# Designing an antibody Fv against SdhE

The target is FAD assembly factor SdhE from Thiohalophilus.

Target sequence: MTMLTDSTPEQSRIYWQCRRGMLELDLMLQPFVENHFTRLTQQQRDALATLLTYPDQQLLDYLLGYGVPHDKDVADVAEQIRNAAGT

Starting design, numbered sequentially along each chain: VH: EVQLVESGGGLVQPGGSLRLSCAASGFTFSRSDMNWVRQAPGKGLEWVSYISGIRGSTYYADSVKGRFTISRDNAKNSLYLQMNSLRAEDTAVYYCARTYFKNSDGQQTKYMDYWGQGTLVTVSS VL: DIVMTQSPLSLPVTPGEPASISCRSSQSLLINPDQSALDWYLQKPGQSPQLLIYLASNRASGVPDRFSGSGSGTDFTLKISRVEAEDVGVYYCMQAFLPYTFGQGTRLEIK

Predicted structure:
């Protein structure tokens, strides 16, 4: 059973972009949006949307901690996703 | 050539159970997302359930949540739908359908491109 | 759930003439400025559904160019520039955010 049943248009767009066809990315991104999106502030949601525009290898590097996005808000969301995957 | 062949339909009493199968060939089944879609006699299409290939995530229509379970066996290239607590309104032709997926650095394309021929489930006293 | 509303539900057409089918969603289907999560299917008599259009405006492989899709957000249109006898069947729009929902269908018939 998923948390997507009552998704807003914003959550649906973000979740669409979370499917990358790479196991590690899909395991980190999809559960994060399923479980945490509704508790994010609008600033954090916008940063997540920005993070999802990166090419897949760069996105993976940021989520694994091999590099830090220049934008602080994007960097903070990347860390949140990494920390949620660790729990 | 992509092929999807459903089986396991039949007549069942209300409250009964039935397990549908979909045999897949001609593509990499383990990486493909799969769907069940149904059509009651003389009615329109209704999506029933979805299972992703990479992550194995499952999704259900509200009308079947708690009663139906989608699953896959990638070693057998097979998709399943376990249907429990069947009701008269579950009477339909059940299709399996593949979701094509392509991702290019966050630009995704996905759609249901191949459908099986369907299997009839009749729930009647 | 996102409700998809099609009109008309019945569409008699003279062969060679254009046809237009409308689909409206209860909430925005935008993915990005250029793409919406809206697909079109055709079910010919006695057959399984087949994909016609994906992401509002892209023709699926093998679909003739007389079929075109347009629209964005909540309002979408499928057009057939010149209807042929083989186009008879029921046309469904579907919104492609999970959980998926279909429109009611539009029955296209030759009159």
């Amino acid at each position: 059973m998923t948390m997507l049943t009552d998704s807003t248009p914003e959550q649906s767009r973000i979740y669409w972009q979370c499917r990358r066809g790479m196991l590690e990315l899909d395991l980190m991104l999809q559960p994060f949006v399923e479980n945490h999106f509704t508790r994010l502030t609008q600033q954090q949601r916008d940063a997540l949307a920005t993070l999802l525009t990166y090419p897949d290898q760069q996105l993976l590097d940021y989520l694994l901690g091999y590099g830090v996005p220049h934008d602080k808000d994007v960097a903070d969301v990347a860390e949140q996703i990494r920390n949620a995957a660790g729990t | 050539e992509v092929q999807l062949v459903e089986s396991g339909g039949g007549l069942v009493q209300p409250g009964g159970s039935l397990r549908l199968s979909c045999a897949a060939s001609g593509f990499t089944f383990s990486r493909s997302d799969m769907n069940w879609v149904r059509q009651a006699p003389g009615k329109g299409l209704e999506w029933v359930s979805y299972i992703s290939g990479i992550r194995g995530s499952t999704y259900y229509a509200d009308s079947v949540k708690g009663r139906f379970t989608i699953s896959r066996d990638n070693a057998k290239n097979s998709l399943y739908l376990q249907m429990n607590s069947l009701r008269a309104e579950d009477t339909a032709v059940y299709y399996c359908a593949r979701t094509y997926f392509k991702n290019s650095d966050g630009q995704q394309t996905k759609y249901m491109d191949y459908w099986g021929q369907g299997t009839l489930v009749t729930v009647s006293s | 759930d996102i409700v998809m509303t099609q009109s008309p539900l019945s569409l008699p057409v003279t062969p060679g003439e254009p046809a237009s089918i409308s689909c409206r969603s209860s909430q925005s289907l935008l993915i990005n400025p250029d793409q919406s999560a809206l697909d079109w299917y055709l079910q010919k008599p006695g057959q399984s559904p087949q994909l016609l259009i994906y992401l509002a405006s892209n023709r699926a492989s093998g679909v003739p160019d007389r079929f075109s899709g347009s629209g964005s957000g909540t309002d979408f249109t499928l057009k057939i520039s010149r209807v042929e006898a083989e186009d008879v069947g029921v046309y469904y729009c579907m919104q492609a955010f999970l959980p998926y929902t279909f429109g009611q269908g539009t029955r296209l018939e030759i009159k």

All structures and binding outcomes here are computed predictions, not laboratory measurements.

## Variant 1

Q: Does VH Gln108Trp gain or lose predicted affinity relative to the starting design?

A: It loses a great deal. In CDR-H3, the glutamine hydrogen-bonds to the backbone of target Trp16, Gln17 and Arg19. Tryptophan yields no reliable model of the complex, perhaps because its bulky ring cannot fit this polar site. The start remains the working design.

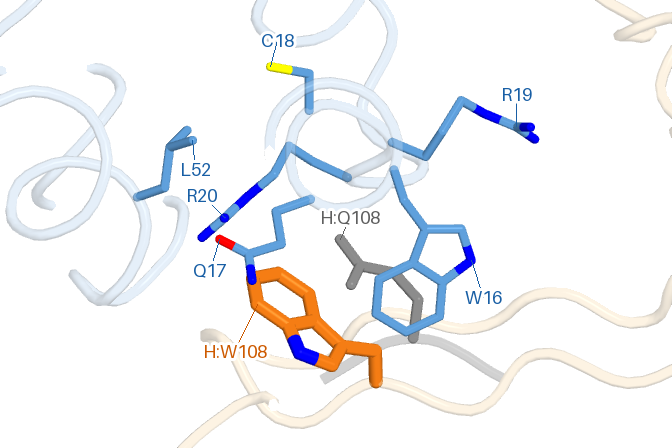
VH Gln108Trp, with the old side chain gray, the new one orange, and target residues including Trp16, Gln17 and Arg19 blue. The close-ups each come from a single predicted structure, whose polar contacts are dashed; only those that persist from model to model count as bonds in the text.

## Variant 2

Q: Does VH Asn103Tyr undermine the working design's predicted binding?

A: Yes, it does. Tyrosine still engages target Arg20 but loses asparagine's hydrogen bond to target Asp56. Nearby VH Asp105 also leaves target Pro55 and Asp56, suggesting that the ring unsettles this stretch of CDR-H3.

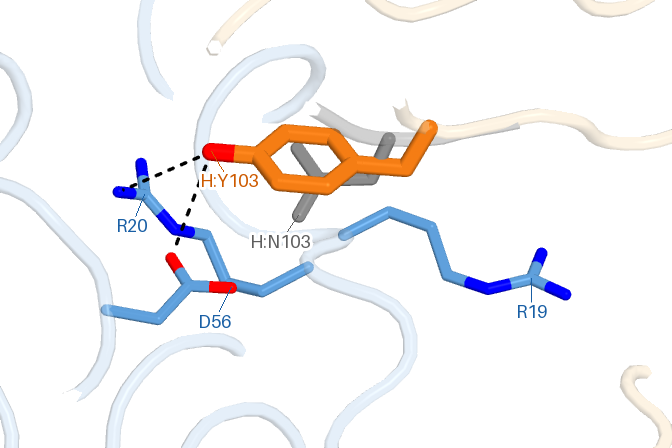
VH Asn103Tyr beside target Arg20 and Asp56.

## Variant 3

Q: Is VH Asp33Glu + VH Asn103Tyr favourable or unfavourable for modelled binding?

A: Strongly unfavourable. VH Glu33, in CDR-H1, preserves the salt bridge to target Arg19, but the tyrosine abandons target Arg20 and merely rests against Asp56. VH Arg31 and VH Asp105 also lose hydrogen bonds to the target backbone. Neither swap is kept.

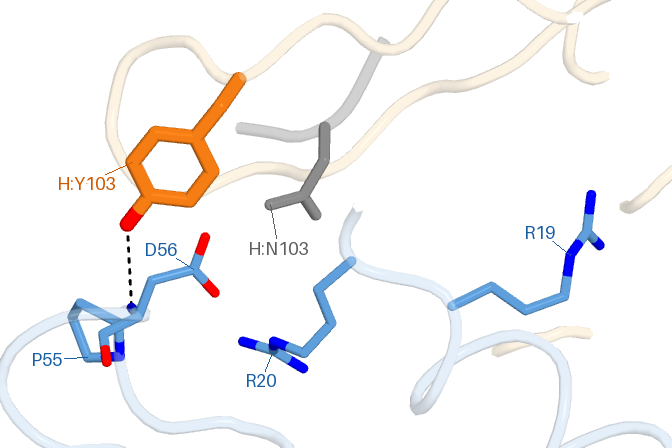
VH Asn103Tyr near target Arg20, Pro55 and Asp56.

## Variant 4

Q: In what direction, if any, does VH Arg55Lys move predicted binding?

A: Downward. This CDR-H2 arginine lies along a target helix, touching Asp26, Leu27, Gln30 and Pro31, hydrogen-bonding to Gln30 and pairing with Glu34. Lysine touches only target Leu27 and Pro31, so positive charge alone appears insufficient. Arginine stays.

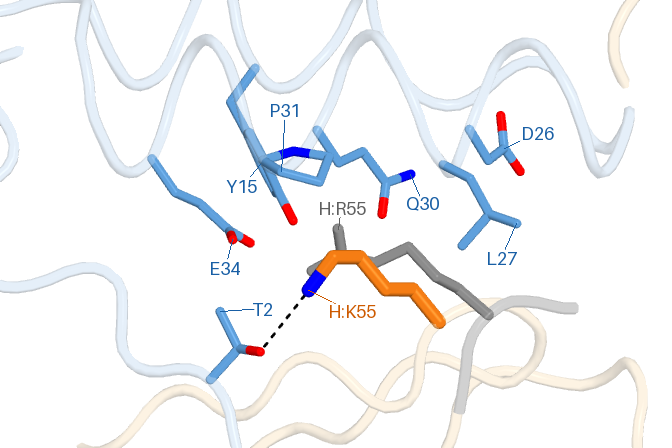
VH Arg55Lys with target Leu27, Gln30, Pro31 and Glu34.

## Variant 5

Q: True or false: with VH Asp33Glu alone, predicted binding falls below the working design's.

A: False; it improves, and the swap is carried forward. The salt bridge to target Arg19 persists, while VH Lys110 and VL Leu98 gain contacts with that arginine and VH Phe101 loses one. Glutamate's extra carbon may give the pair better geometry. The benefit depends on context, since it is absent alongside VH Asn103Tyr.

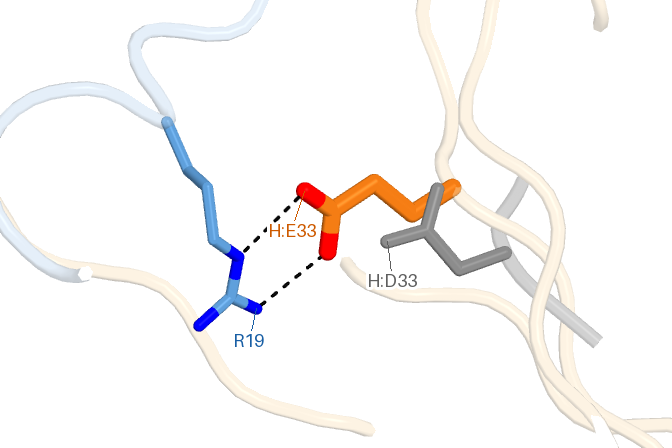
VH Asp33Glu beside target Arg19.

## Variant 6

Q: Could you tell me whether VH Glu33Trp gains or loses computed affinity?

A: It loses heavily. Tryptophan lies against target Arg19 and Gln30 but cannot form the salt bridge, and VH Arg55 lets go of target Gln30. Added surface seems a poor substitute for complementary charge, so glutamate stays.

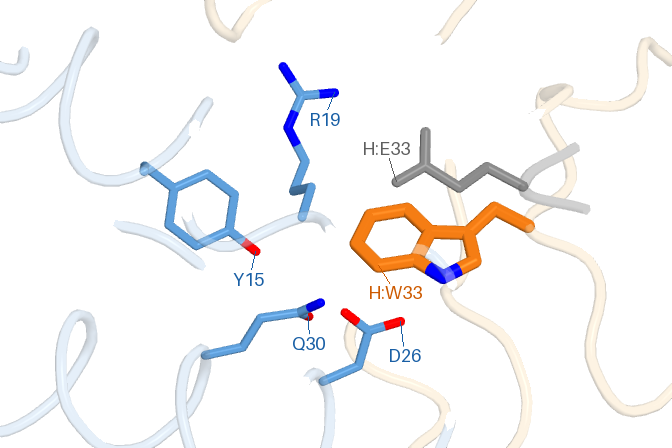
VH Glu33Trp near target Arg19 and Gln30.

## Variant 7

Q: Is VH Tyr50Trp + VH Ile54Tyr expected to undermine the working design's binding?

A: No, it builds on it, and both CDR-H2 swaps are kept. VH Trp50 presses against target Arg19, which the old tyrosine only grazes. VH Tyr54 keeps isoleucine's contact with target Leu23 and adds Leu27. VH Ser57 gains a hydrogen bond to target Glu34, although VH Arg55 loses target Gln30. Larger rings plausibly fill the interface better, but neither swap can be credited alone.

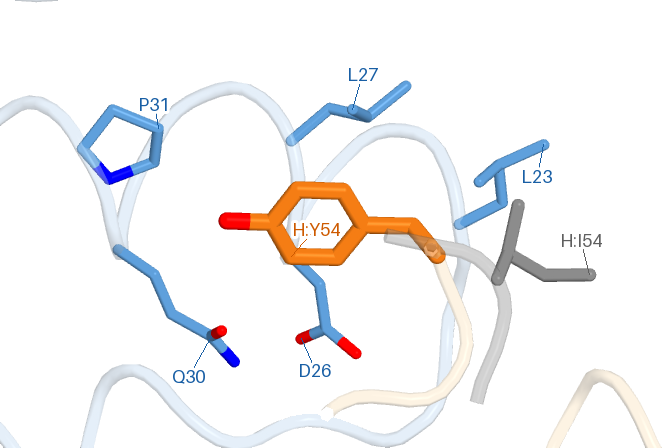
VH Ile54Tyr beside target Leu23 and Leu27.

## Variant 8

Q: Is VH Tyr59Val favourable or unfavourable for predicted binding?

A: Neither; it looks neutral. The CDR-H2 tyrosine touches target Leu4 and Tyr15, whereas valine reaches only Leu4. The ring appears dispensable, but with no gain the working design is unchanged.

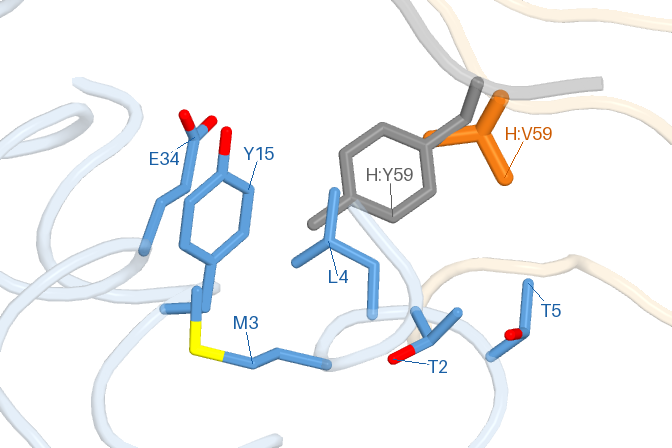
VH Tyr59Val near target Leu4 and Tyr15.

## Variant 9

Q: Which way, if any, does VL Ile31Leu move modelled binding?

A: It stays put, and isoleucine remains. Leucine keeps this CDR-L1 position against target Trp16 but drops Gln17, suggesting that the hydrophobic contact suffices.

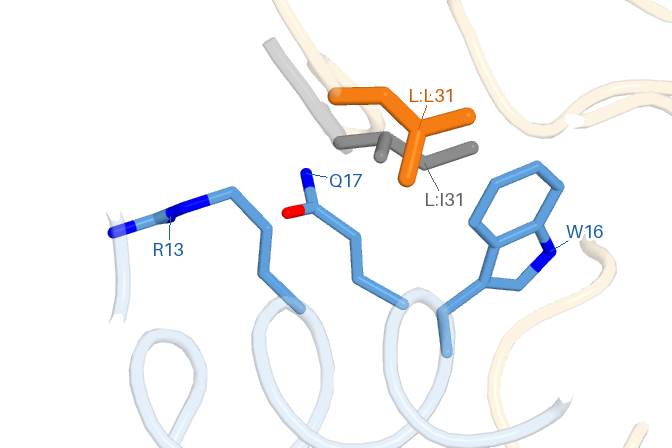
VL Ile31Leu with target Trp16 and Gln17.

## Variant 10

Q: True or false: with VH Lys110Pro, the Fv is predicted to bind less well than the working design.

A: True, by a wide margin. Proline still touches target Trp16 and Arg19 but cannot donate lysine's hydrogen bonds to their backbone. VH Asn103 and VH Gln108 also lose contacts with target Arg20, so proline's rigidity may distort CDR-H3 as well.

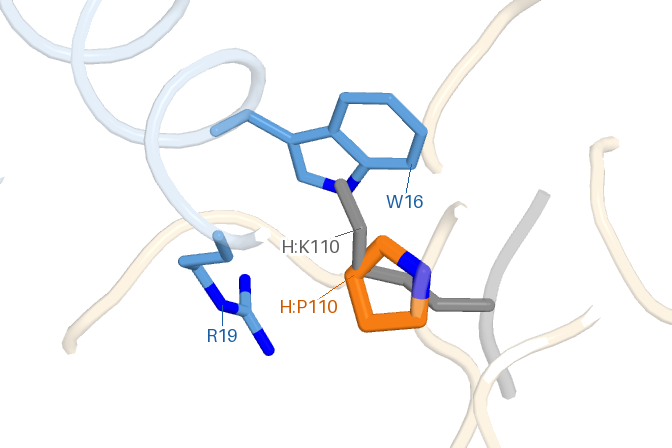
VH Lys110Pro beside target Trp16 and Arg19.

## Variant 11

Q: Does VH Ser57Ile + VH Thr58Met gain or lose predicted affinity?

A: Neither, so the pair is set aside. Isoleucine trades serine's hydrogen bond to target Glu34 for contact with Gln30. Threonine only brushes the target's N-terminus, and methionine finds no lasting partner. VH Tyr59 picks up a hydrogen bond to target Glu34, possibly compensating.

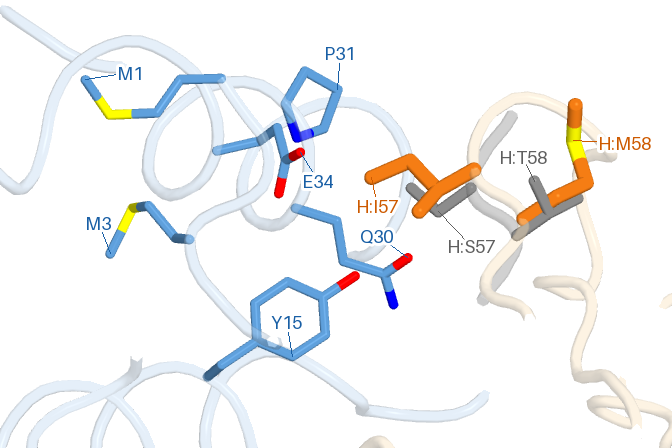
VH Ser57Ile + VH Thr58Met near target Met3, Gln30 and Glu34.

## Variant 12

Q: Does VH Gly56Ala + VL Ile31Val undermine computed binding?

A: No, it keeps pace, though it is not adopted. Neither glycine nor alanine engages the target much. Valine still touches target Trp16, and its backbone hydrogen-bonds to target Gln17, again suggesting that several aliphatic residues suit VL position 31.

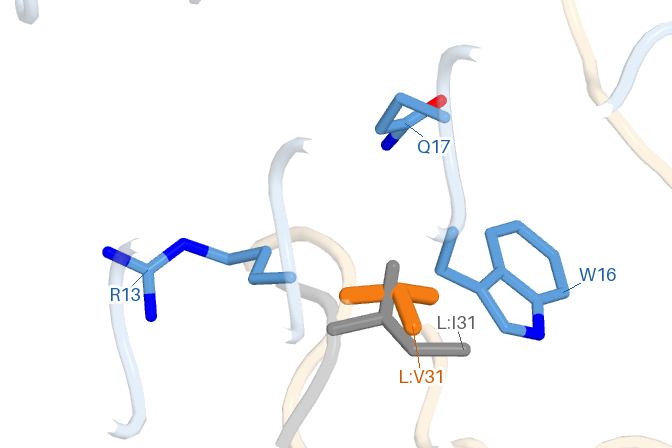
VL Ile31Val beside target Trp16 and Gln17.

## Variant 13

Q: Is VH Phe101Asn + VL Phe97Val favourable or unfavourable for predicted binding?

A: Unfavourable. VH Phe101 spans target Arg19, Arg20 and Gly21, while asparagine reaches only Gly21. VL Phe97 covers target Ser12, Arg13 and Trp16, while valine reaches only Ser12. Lost aromatic surface is a likely cause, though each swap's share is unknown.

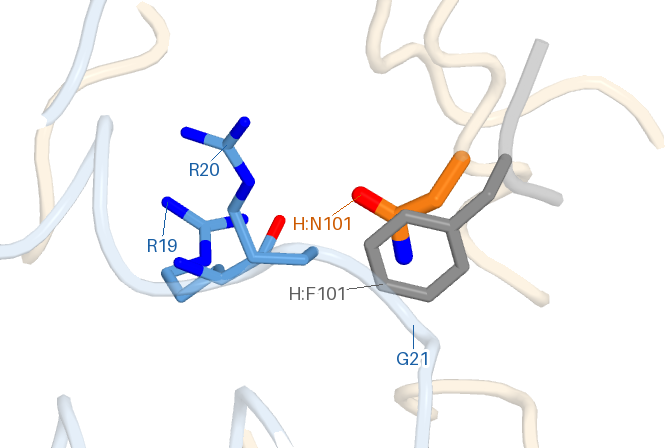
VH Phe101Asn with target Arg19, Arg20 and Gly21.

## Variant 14

Q: In what direction, if any, does VL Pro99Ala move expected binding?

A: Sharply downward. This CDR-L3 proline rests on target Thr5. With alanine, which only skims target Trp16, the Fv sits differently, and VH Gln108 and VH Lys110 lose contacts with that tryptophan. Proline probably holds the loop in a shape that supports the wider interface.

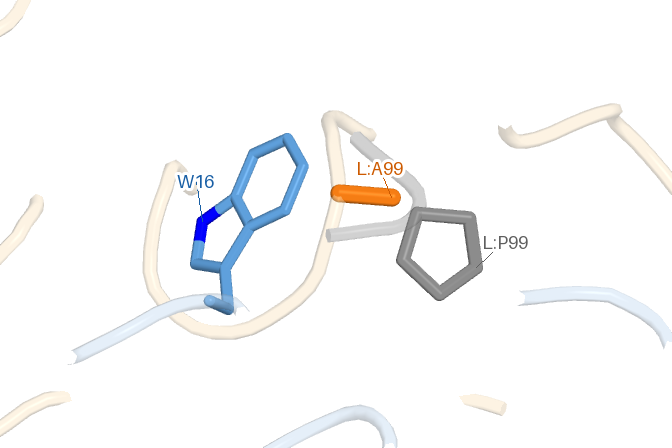
VL Pro99Ala near target Trp16, with the old binder overlaid on the new pose.

## Variant 15

Q: True or false: VL Tyr100Arg leaves predicted binding weaker than the working design's.

A: False; it is about equal, and tyrosine stays. A hydrogen bond from CDR-L3 to target Arg19 gives way to two positive charges close together. The contacts do not explain why this is tolerated.

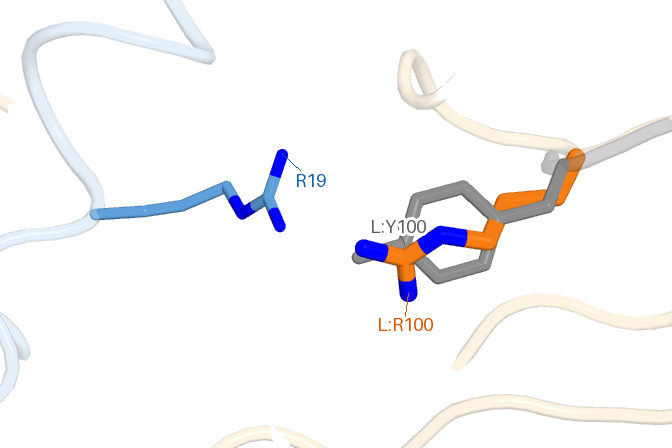
VL Tyr100Arg beside target Arg19.

## Variant 16

Q: Could you say whether VL Phe97Gln + VL Pro99Ser gains or loses modelled affinity?

A: It loses a great deal. Glutamine gives up phenylalanine's broad coverage of the target helix, and serine meets target Trp16 instead of Thr5. The Fv shifts, and CDR-H3 loses packing against target Trp16. This echoes VL Pro99Ala, although both swaps may contribute.

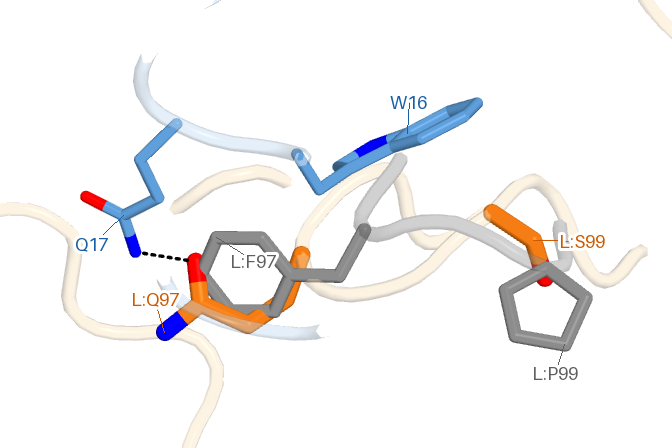
VL Phe97Gln + VL Pro99Ser near target Trp16 and Gln17, with the old binder overlaid on the new pose.

## Variant 17

Q: Does VH Gly53Ala + VH Arg55Leu undermine the working design's predicted binding?

A: No, it builds on it, and both swaps are kept. By now VH Arg55 has no stable target contact, whereas leucine settles against target Leu27, Gln30 and Pro31, a largely nonpolar patch that plausibly suits it. Neighbouring VH Tyr54 gains a hydrogen bond to the backbone of target Gly21. VH position 53 has no lasting contact before or after, but alanine might shape the loop, so the credit cannot be divided.

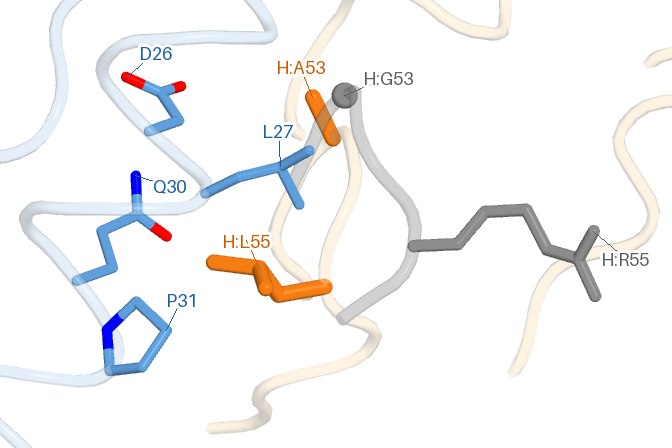
VH Gly53Ala + VH Arg55Leu with target Leu27, Gln30 and Pro31.

## What this target wants

The best design carries VH Asp33Glu + VH Tyr50Trp + VH Gly53Ala + VH Ile54Tyr + VH Arg55Leu. It is predicted to bind far better than the start, with a confidently modelled interface.

Final design: VH: EVQLVESGGGLVQPGGSLRLSCAASGFTFSRSEMNWVRQAPGKGLEWVSWISAYLGSTYYADSVKGRFTISRDNAKNSLYLQMNSLRAEDTAVYYCARTYFKNSDGQQTKYMDYWGQGTLVTVSS VL: DIVMTQSPLSLPVTPGEPASISCRSSQSLLINPDQSALDWYLQKPGQSPQLLIYLASNRASGVPDRFSGSGSGTDFTLKISRVEAEDVGVYYCMQAFLPYTFGQGTRLEIK

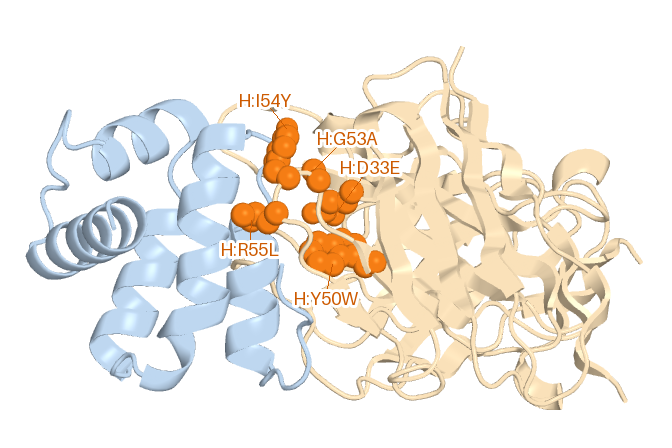
The final complex, with the target pale blue, the binder pale orange and the changed side chains as orange spheres.

The predictions favour a binder that surrounds target Trp16 and Arg19. VH Glu33 supplies the negative charge, VH Lys110 donates hydrogen bonds to the target backbone, and slender VH Gln108 fits alongside. VH Phe101 and VL Phe97 add broad aromatic surfaces, while VL Pro99 appears to maintain the binding orientation.

In CDR-H2, they favour large aromatics at VH positions 50 and 54, and leucine at 55 together with alanine at 53. VL position 31 accepts several aliphatic side chains, and VH position 59 tolerates valine.

The predictions argue against tryptophan at VH 33 or 108, tyrosine at VH 103, lysine at VH 55, proline at VH 110, shrinking both phenylalanines together, and replacing VL Pro99.